# Substitutions in a minibinder against SsgA

The target was the Streptomyces sporulation and cell division protein SsgA, from Streptacidiphilus.

Target sequence: MSMRISHDLIAYQVLSDRRSRAVATRLEYDDRRPHEVRVVFHTDRRDAVAWVFARDLLLDGLGAPSGCGDVRIQPSARGDGHLLSLLLTGEDGVALIELPAAEVGAFALQSLRLVPRGREPQPPDLDALTAQLLA

Starting binder sequence: SEEEERRRIKELGFSEEDKKILREILEIAKKLNEQGGIEKEKKKLLKKIKEKVKKLKYPKLRKILEYLHDWGIGPAFVKILLIFLERIVKNI

In silico complex, binder last:
Amino acid sequence: MSMRISHDLIAYQVLSDRRSRAVATRLEYDDRRPHEVRVVFHTDRRDAVAWVFARDLLLDGLGAPSGCGDVRIQPSARGDGHLLSLLLTGEDGVALIELPAAEVGAFALQSLRLVPRGREPQPPDLDALTAQLLA
Amino acid sequence: SEEEERRRIKELGFSEEDKKILREILEIAKKLNEQGGIEKEKKKLLKKIKEKVKKLKYPKLRKILEYLHDWGIGPAFVKILLIFLERIVKNI
């Protein structure tokens, strides 16, 4: 049937130059949705918040700045190669989250073993859909 | 050819109510087409699209859009939904 992988880690939400907050975090990948990853943040006081974004955004972000919208990912200048920066823009504002790059990299590799990059099922053919409408 | 396709889409003669619904779905799809976001919010947008698609009276269009909707919030499938809607709405 379908396959799912997950990886638990501690992320840190940057609050200021000297303050951060630990956030229990789960990375999830499901071969039924092979183009995306799901990141679940658990806080002590509220229901978990899940973010969904392109897997390619994460894969590219491990090595260089990636994204131009509500999710931006890049290696962190603060981590000496050990941290990944995740900038999340929501209705309530912007959150800067730092993740251990090695653990994210391990998760990314697991997702690639499940569905290799370039081997994801392709979306429906636009020209075929248009022809179907016009038939 | 692209011009023949445009003409044929226009000739389908969608009702004014279906045109309004399609424009509404397009605007929701633009919001949904961001590469990331809070899952709960994206699911709400997808549900709104589903409800509006059910109101379309042109059966072939409704069936195509229901098919695309069932692929979920994945970025590749949302992008095809958006491009398909833009192609139709531009020509009605």
């Amino acid at each position: 049937m379908s396959m799912r992988i997950s990886h638990d880690l501690i992320a840190y939400q940057v609050l200021s130059d000297r303050r951060s907050r630990a956030v229990a975090t789960r990375l999830e990948y499901d071969d039924r949705r092979p183009h995306e990853v799901r990141v679940v943040f658990h806080t002590d006081r509220r229901d978990a918040v899940a973010w969904v974004f392109a897997r390619d955004l994460l894969l590219d972000g491990l090595g260089a700045p990636s994204g131009c919208g509500d999710v931006r990912i890049q290696p962190s200048a603060r981590g000496d190669g050990h941290l990944l920066s995740l900038l999340l823009t929501g209705e309530d504002g912007v959150a800067l989250i730092e993740l251990p790059a090695a653990e994210v990299g391990a998760f990314a590799l697991q997702s690639l073993r499940l569905v290799p990059r370039g081997r994801e099922p392709q979306p429906p053919d636009l020209d075929a859909l248009t022809a179907q409408l016009l038939a | 050819s692209e011009e023949e396709e445009r003409r044929r889409i226009k000739e389908l003669g969608f009702s004014e109510e279906d045109k309004k619904i399609l424009r509404e779905i397009l605007e929701i799809a633009k919001k949904l087409n961001e590469q990331g976001g809070i899952e709960k919010e994206k699911k709400k947008l997808l549900k709104k699209i589903k409800e509006k698609v059910k109101k379309l009276k042109y059966p072939k269009l409704r069936k195509i859009l229901e098919y695309l909707h069932d692929w979920g919030i994945g970025p590749a499938f949302v992008k095809i939904l958006l491009i398909f809607l833009e192609r139709i709405v531009k020509n009605i």

All structures were generated by a model, and the effects on binding were predicted from them rather than measured.

## Round 1: A76L and R87H

Relative to the starting sequence, A76L with R87H was predicted to bind about the same. In binder helix 5, Leu76 kept the alanine's contact with target His35 and added Pro123. His87 still touched target Leu126 but lost the arginine's salt bridge to Asp127 and hydrogen bond to Thr130. Gain and loss may have cancelled, and neither substitution was kept.

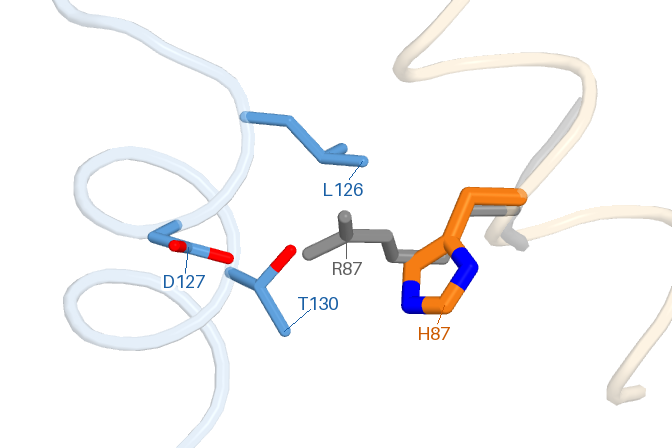
R87H beside target Leu126, Asp127 and Thr130, with the old side chain gray, the new one orange and target residues blue. Here and below, any dashes link polar atoms that lie close in one sampled model; the text goes by what most predictions agree on, which may be fewer bonds.

## Round 2: G74D

Given G74D, the model expected improved binding, and this became the parent sequence. The glycine, in the loop before helix 5, had hydrogen-bonded to target Glu36 through its backbone. Aspartate instead lay against target His35 and hydrogen-bonded to it, a plausible source of the gain. Nearby, binder Pro75 picked up target Glu36, and binder Phe77 reached Gln122.

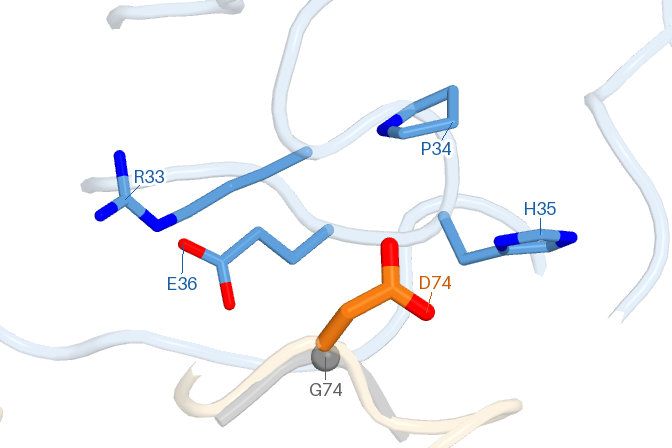
G74D with target Arg33, Pro34, His35 and Glu36.

## Round 3: Y58E and Y67F

For Y58E with Y67F, the binding prediction was parity with the parent sequence. Loop position 58 only grazed target Leu133 either way, and Phe67 in helix 4 preserved the packing against target Pro124, suggesting that the hydroxyl there was dispensable. The pair was set aside.

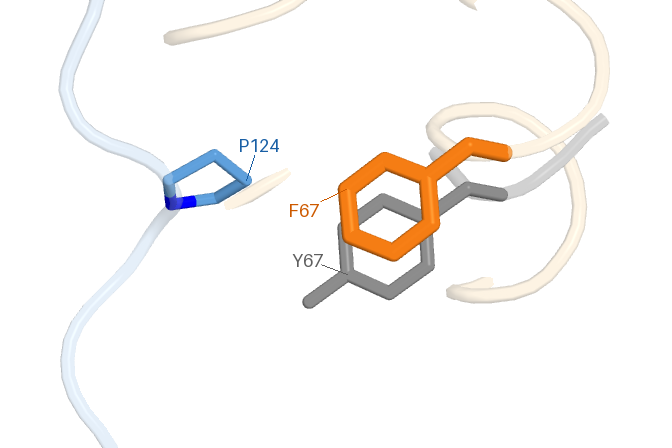
Y67F beside target Pro124.

## Round 4: F77Y

Compared with the parent sequence, F77Y was predicted to bind about the same, and it was not adopted. The ring, in helix 5, stayed against target Pro123 and Pro124, while packing with Gln122 gave way to a hydrogen bond to its backbone. That bond may only have repaid the cost of taking the hydroxyl out of water.

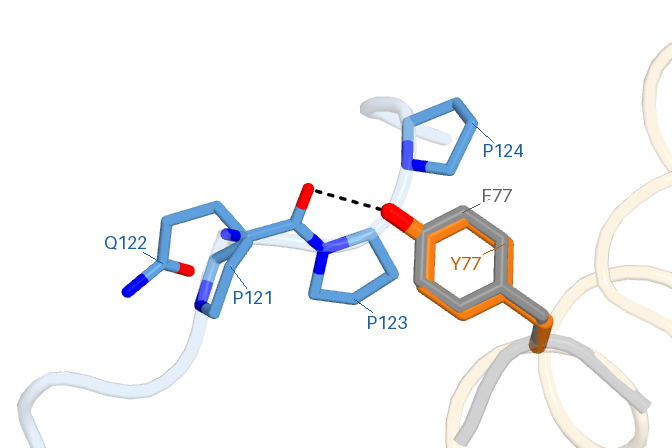
F77Y alongside target Pro121 through Pro124.

## Round 5: F77T

With F77T, the model expected unaltered binding, so the parent sequence stood. Phenylalanine had covered target Gln122, Pro123 and Pro124, whereas threonine scarcely reached Pro123. Binder Trp71 took up contact with that same stretch, perhaps compensating for the missing ring.

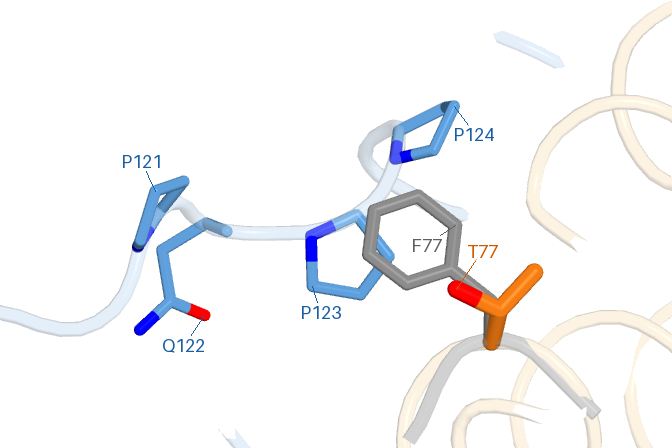
F77T alongside target Pro121 through Pro124.

## Round 6: Y58H and H69L

For Y58H with H69L, predicted binding showed a gain over the parent sequence, and both were carried forward. Their own contacts did not explain it: position 58 still only brushed target Leu133, and position 69, in helix 4, had no lasting target contact before or after. Elsewhere, binder Gln35 gained target Leu57 and binder Ile80 gained Asp125 and Leu126, while some packing against target Pro124 disappeared.

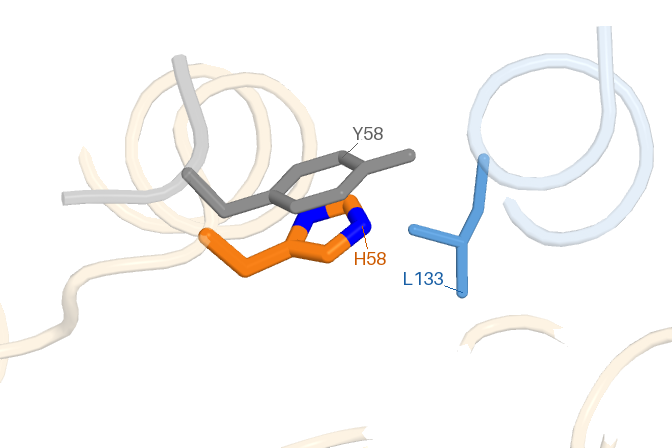
Y58H near target Leu133.

## Round 7: I64V and F77S

Relative to the parent sequence, I64V with F77S was predicted to bind worse, and the pair was dropped. In helix 4, Val64 kept target Gln132 but exchanged Leu133 for Leu129. Ser77 lost target Gln122 and hardly met Pro123, with binder Trp71 again stepping in. Since threonine had been tolerated at 77, the shorter side chain at 64 was a reasonable suspect, though it was not tested alone.

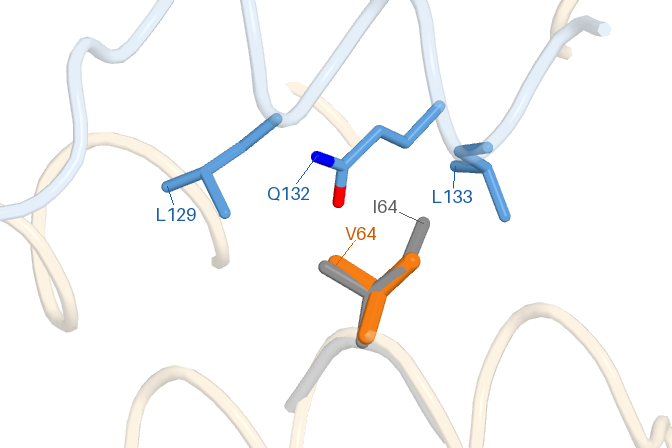
I64V among target Leu129, Gln132 and Leu133.

## Round 8: D74Y

Given D74Y, the model expected diminished binding. Aspartate had rested against target His35; tyrosine lay against Arg33 and Glu36 instead, and binder Pro75 also lost His35. This loop seemed better served by a small polar partner for the histidine than by a bulky ring, and Asp74 stayed.

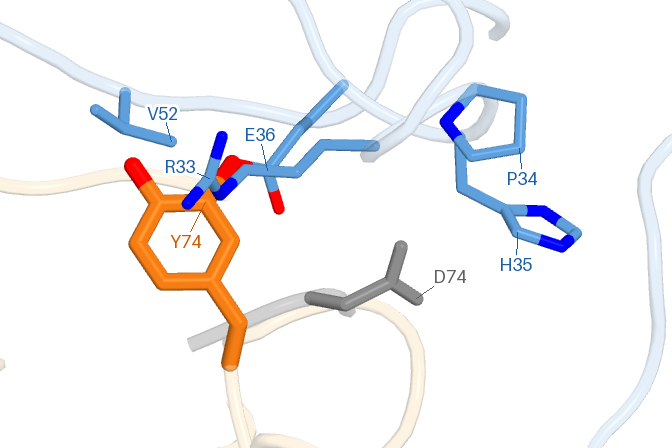
D74Y with target Arg33, His35, Glu36 and Val52.

## Round 9: L12D and F84S

For L12D with F84S, the prediction was a large loss of binding against the parent sequence. Leu12 in helix 1 had packed against target Leu133 and Leu134, and Phe84 in helix 5 against Leu126, Leu129 and Leu133. Aspartate made no persistent contact, and serine only skimmed Leu126 and Thr130. Stripping hydrophobic cover from this leucine-rich target helix was the likely cause, though each substitution's share was unresolved. Both were discarded.

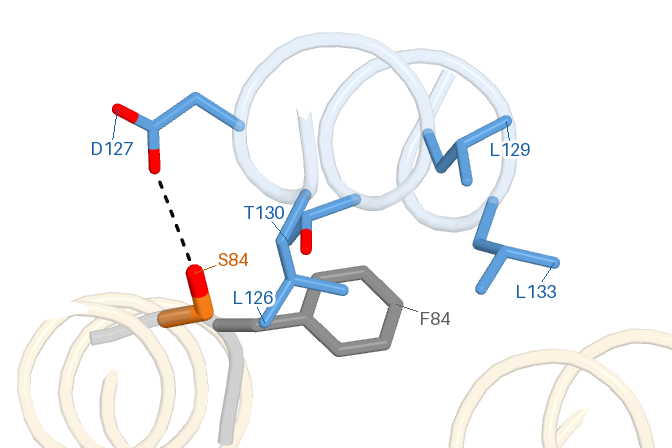
F84S facing target Leu126, Leu129, Thr130 and Leu133.

## Round 10: K42M and F77Y

Relative to the parent sequence, K42M with F77Y was predicted to bind better, and both were kept. Met42 in helix 3 touched target Val52 less than lysine had, and Tyr77 retained target Pro123 but not Gln122, so the direct contacts offered little explanation. Binder Glu5 was no longer close to target Asp127, which may have eased repulsion. F77Y alone had been neutral on an earlier parent, leaving the credit uncertain.

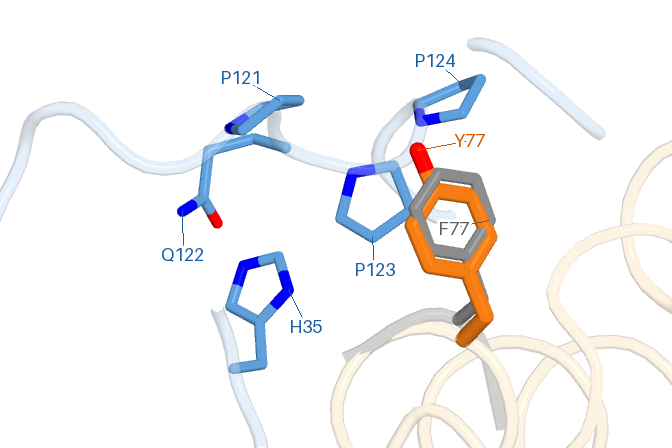
F77Y with target His35 and Pro121 through Pro124.

## Round 11: E34N

With E34N, the model expected no change in binding. The loop glutamate had lacked a stable target partner, whereas asparagine packed against target Asp70 and hydrogen-bonded to it. The added contact brought no evident benefit, and the substitution was left out.

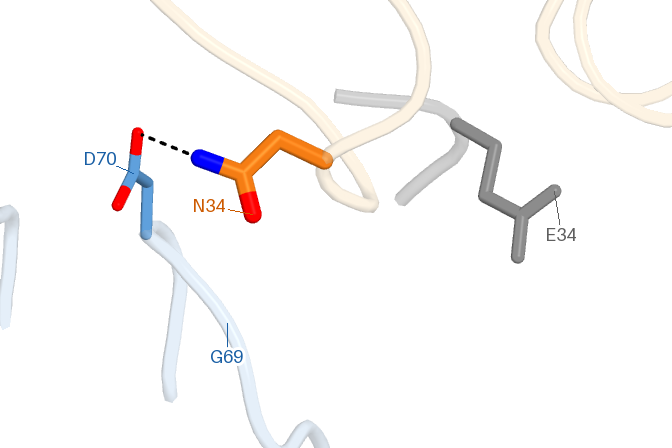
E34N near target Gly69 and Asp70, with the old binder laid onto the new pose.

## Round 12: R8F

For R8F, predicted binding fell below that of the parent sequence. Both side chains reached from helix 1 to target Leu134, but only arginine could hydrogen-bond to its backbone. Binder Lys60 also lost its packing against target Leu133. A polar donor apparently suited this end of the target helix better than a ring, and Arg8 remained.

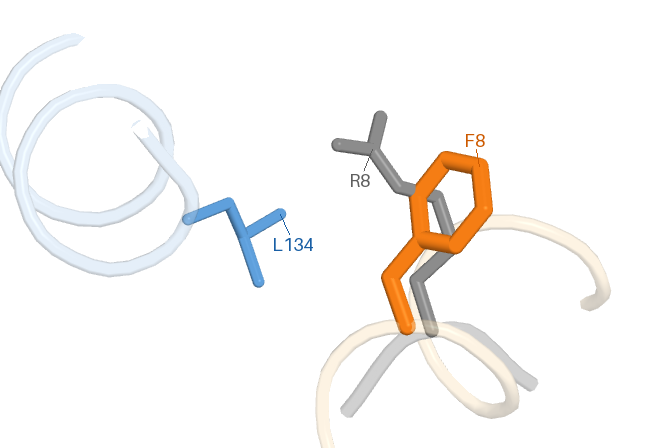
R8F beside target Leu134.

## Round 13: L12K

Compared with the parent sequence, L12K was expected to bind worse and was rejected. Lysine hydrogen-bonded to the backbones of target Leu133 and Leu134 but gave up leucine's packing against Leu133. Binder Glu5 also came close to target Asp127 again. The new polar bonds seemed a poor trade for hydrophobic contact.

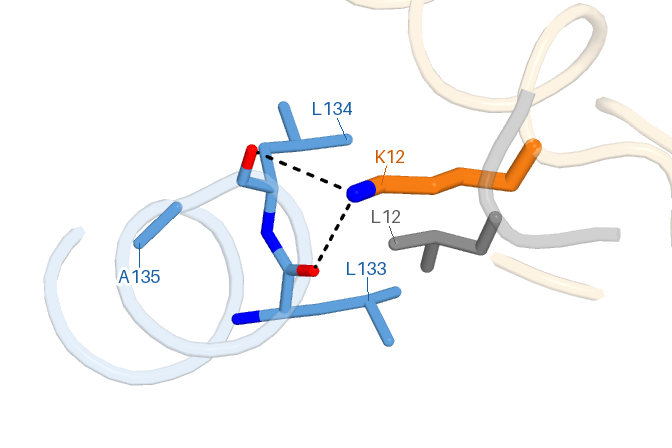
L12K with target Leu133, Leu134 and Ala135.

## Round 14: G37N

Given G37N, the model expected greatly diminished binding, so glycine was retained. This loop residue paired backbone to backbone with target Val52. Asparagine preserved that bond, added another to the Val52 backbone and touched Trp51 and Val71, while binder Pro75 lost target His35. These contacts hardly explained so large a drop; crowding, or a backbone shape suited to glycine, might have been responsible.

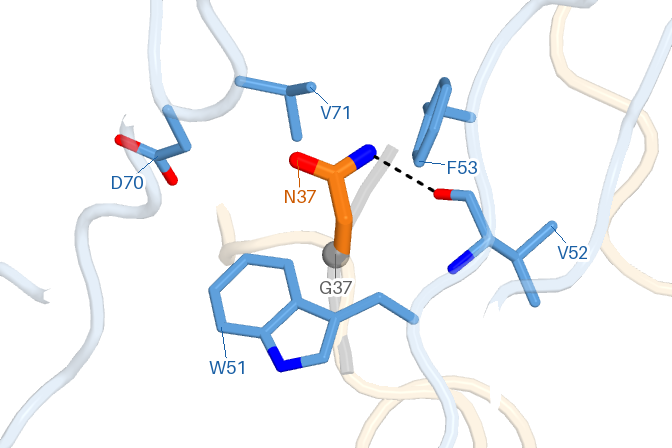
G37N among target Trp51, Val52, Phe53 and Val71.

## Round 15: L61I and Y77D

For L61I with Y77D, the computed result was weaker binding than the parent sequence, and neither was kept. Ile61 in helix 4 maintained the contact with target Leu133, but Asp77 only grazed Pro123 and Pro124. Binder Asp74 also lost its hydrogen bond to target His35. A carboxylate beside the prolines was plausibly unfavorable, although the altered branching at 61 could have contributed.

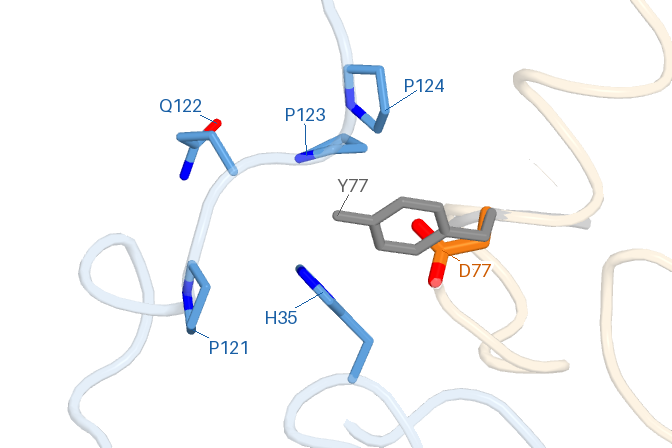
Y77D with target His35 and Pro121 through Pro124.

## Round 16: I38M and I64N

Relative to the parent sequence, I38M with I64N was predicted to bind worse, and both were dropped. Loop residue Met38 held on to target Trp51 and added Val49. Asn64 replaced packing against target Gln132 and Leu133 with a hydrogen bond to the Leu129 backbone. As in round 7, a poorer prediction accompanied the loss of Leu133 contact at 64, though again alongside another substitution.

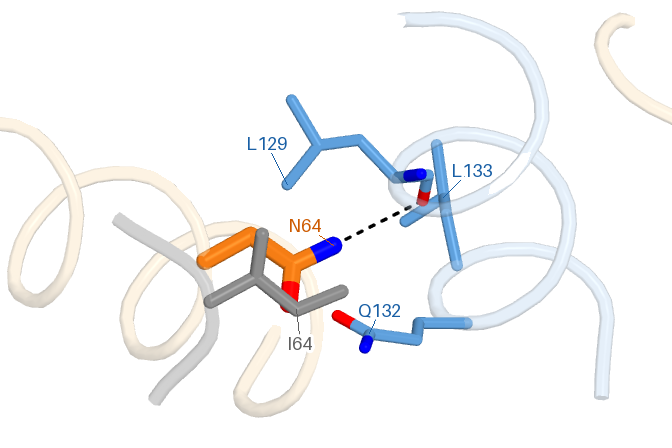
I64N among target Leu129, Gln132 and Leu133.

## Round 17: E5L

Given E5L, the model expected improved binding, and leucine entered the parent sequence. Glutamate in helix 1 had packed against target Thr130, while leucine only brushed Thr130 and Leu134, so extra packing was not the explanation. Removing a charge near the target's leucines and acidic Asp127 may have helped.

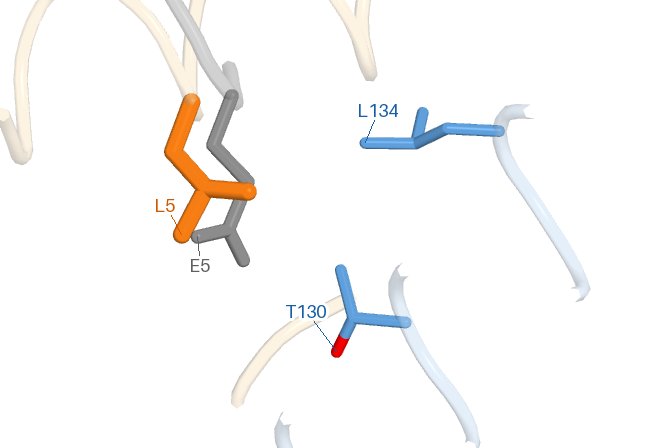
E5L near target Thr130 and Leu134.

## Round 18: E39D

For E39D, the binding prediction was a loss relative to the parent sequence, and Glu39 stayed. Aspartate in helix 3 kept the salt bridge to target Arg38, the backbone bond to Ala50 and the packing against Ala50 and Val52. Only the packing against Arg38 disappeared, suggesting that glutamate's length mattered beyond its charge.

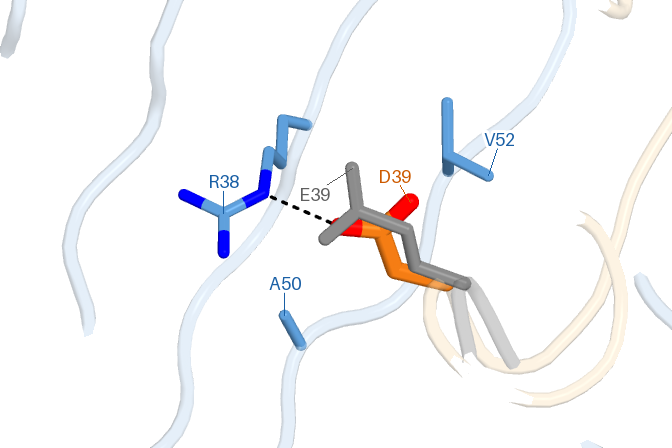
E39D with target Arg38, Ala50 and Val52.

## The final design and what the target wants

The best design came from round 17 and carried E5L, K42M, Y58H, H69L, G74D and F77Y. It was predicted to bind far better than the start, with a confidently modelled interface.

Final binder sequence: SEEELRRRIKELGFSEEDKKILREILEIAKKLNEQGGIEKEMKKLLKKIKEKVKKLKHPKLRKILEYLLDWGIDPAYVKILLIFLERIVKNI

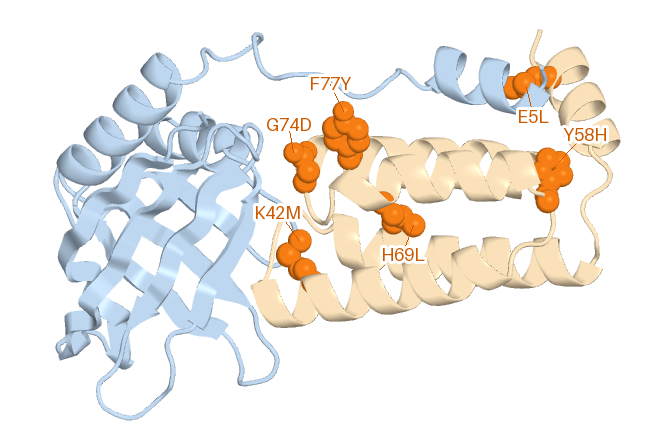
The whole final complex, with the target pale blue, the binder pale orange and side chains that differ from the start as orange spheres.

The predictions favored hydrophobic cover for the target helix bearing Leu126, Leu129, Leu133 and Leu134. Binder Leu12, Leu61, Ile64, Leu68, Ile80, Ile83, Phe84 and Ile88 supplied it, and variants with smaller or polar residues at 12, 64 or 84 fared worse, though only 12 was tested alone. At the edge of this patch, leucine was preferred to glutamate at binder position 5, and arginine to phenylalanine at 8.

Along the target strand containing Ala50 and Val52, the predictions favored backbone pairing through binder Gly37 and Glu39, with the glutamate also reaching target Arg38. Asparagine at 37 and the shorter aspartate at 39 were changes to avoid.

Near target His35, they favored a small hydrogen-bonding aspartate at binder position 74 over glycine or tyrosine. Binder position 77, beside target Pro123, accepted phenylalanine, tyrosine or threonine, while serine and aspartate appeared only in poorer pairs. Overall, the predictions favored preserving hydrophobic packing and the glycine's close backbone fit over trading either for extra hydrogen bonds.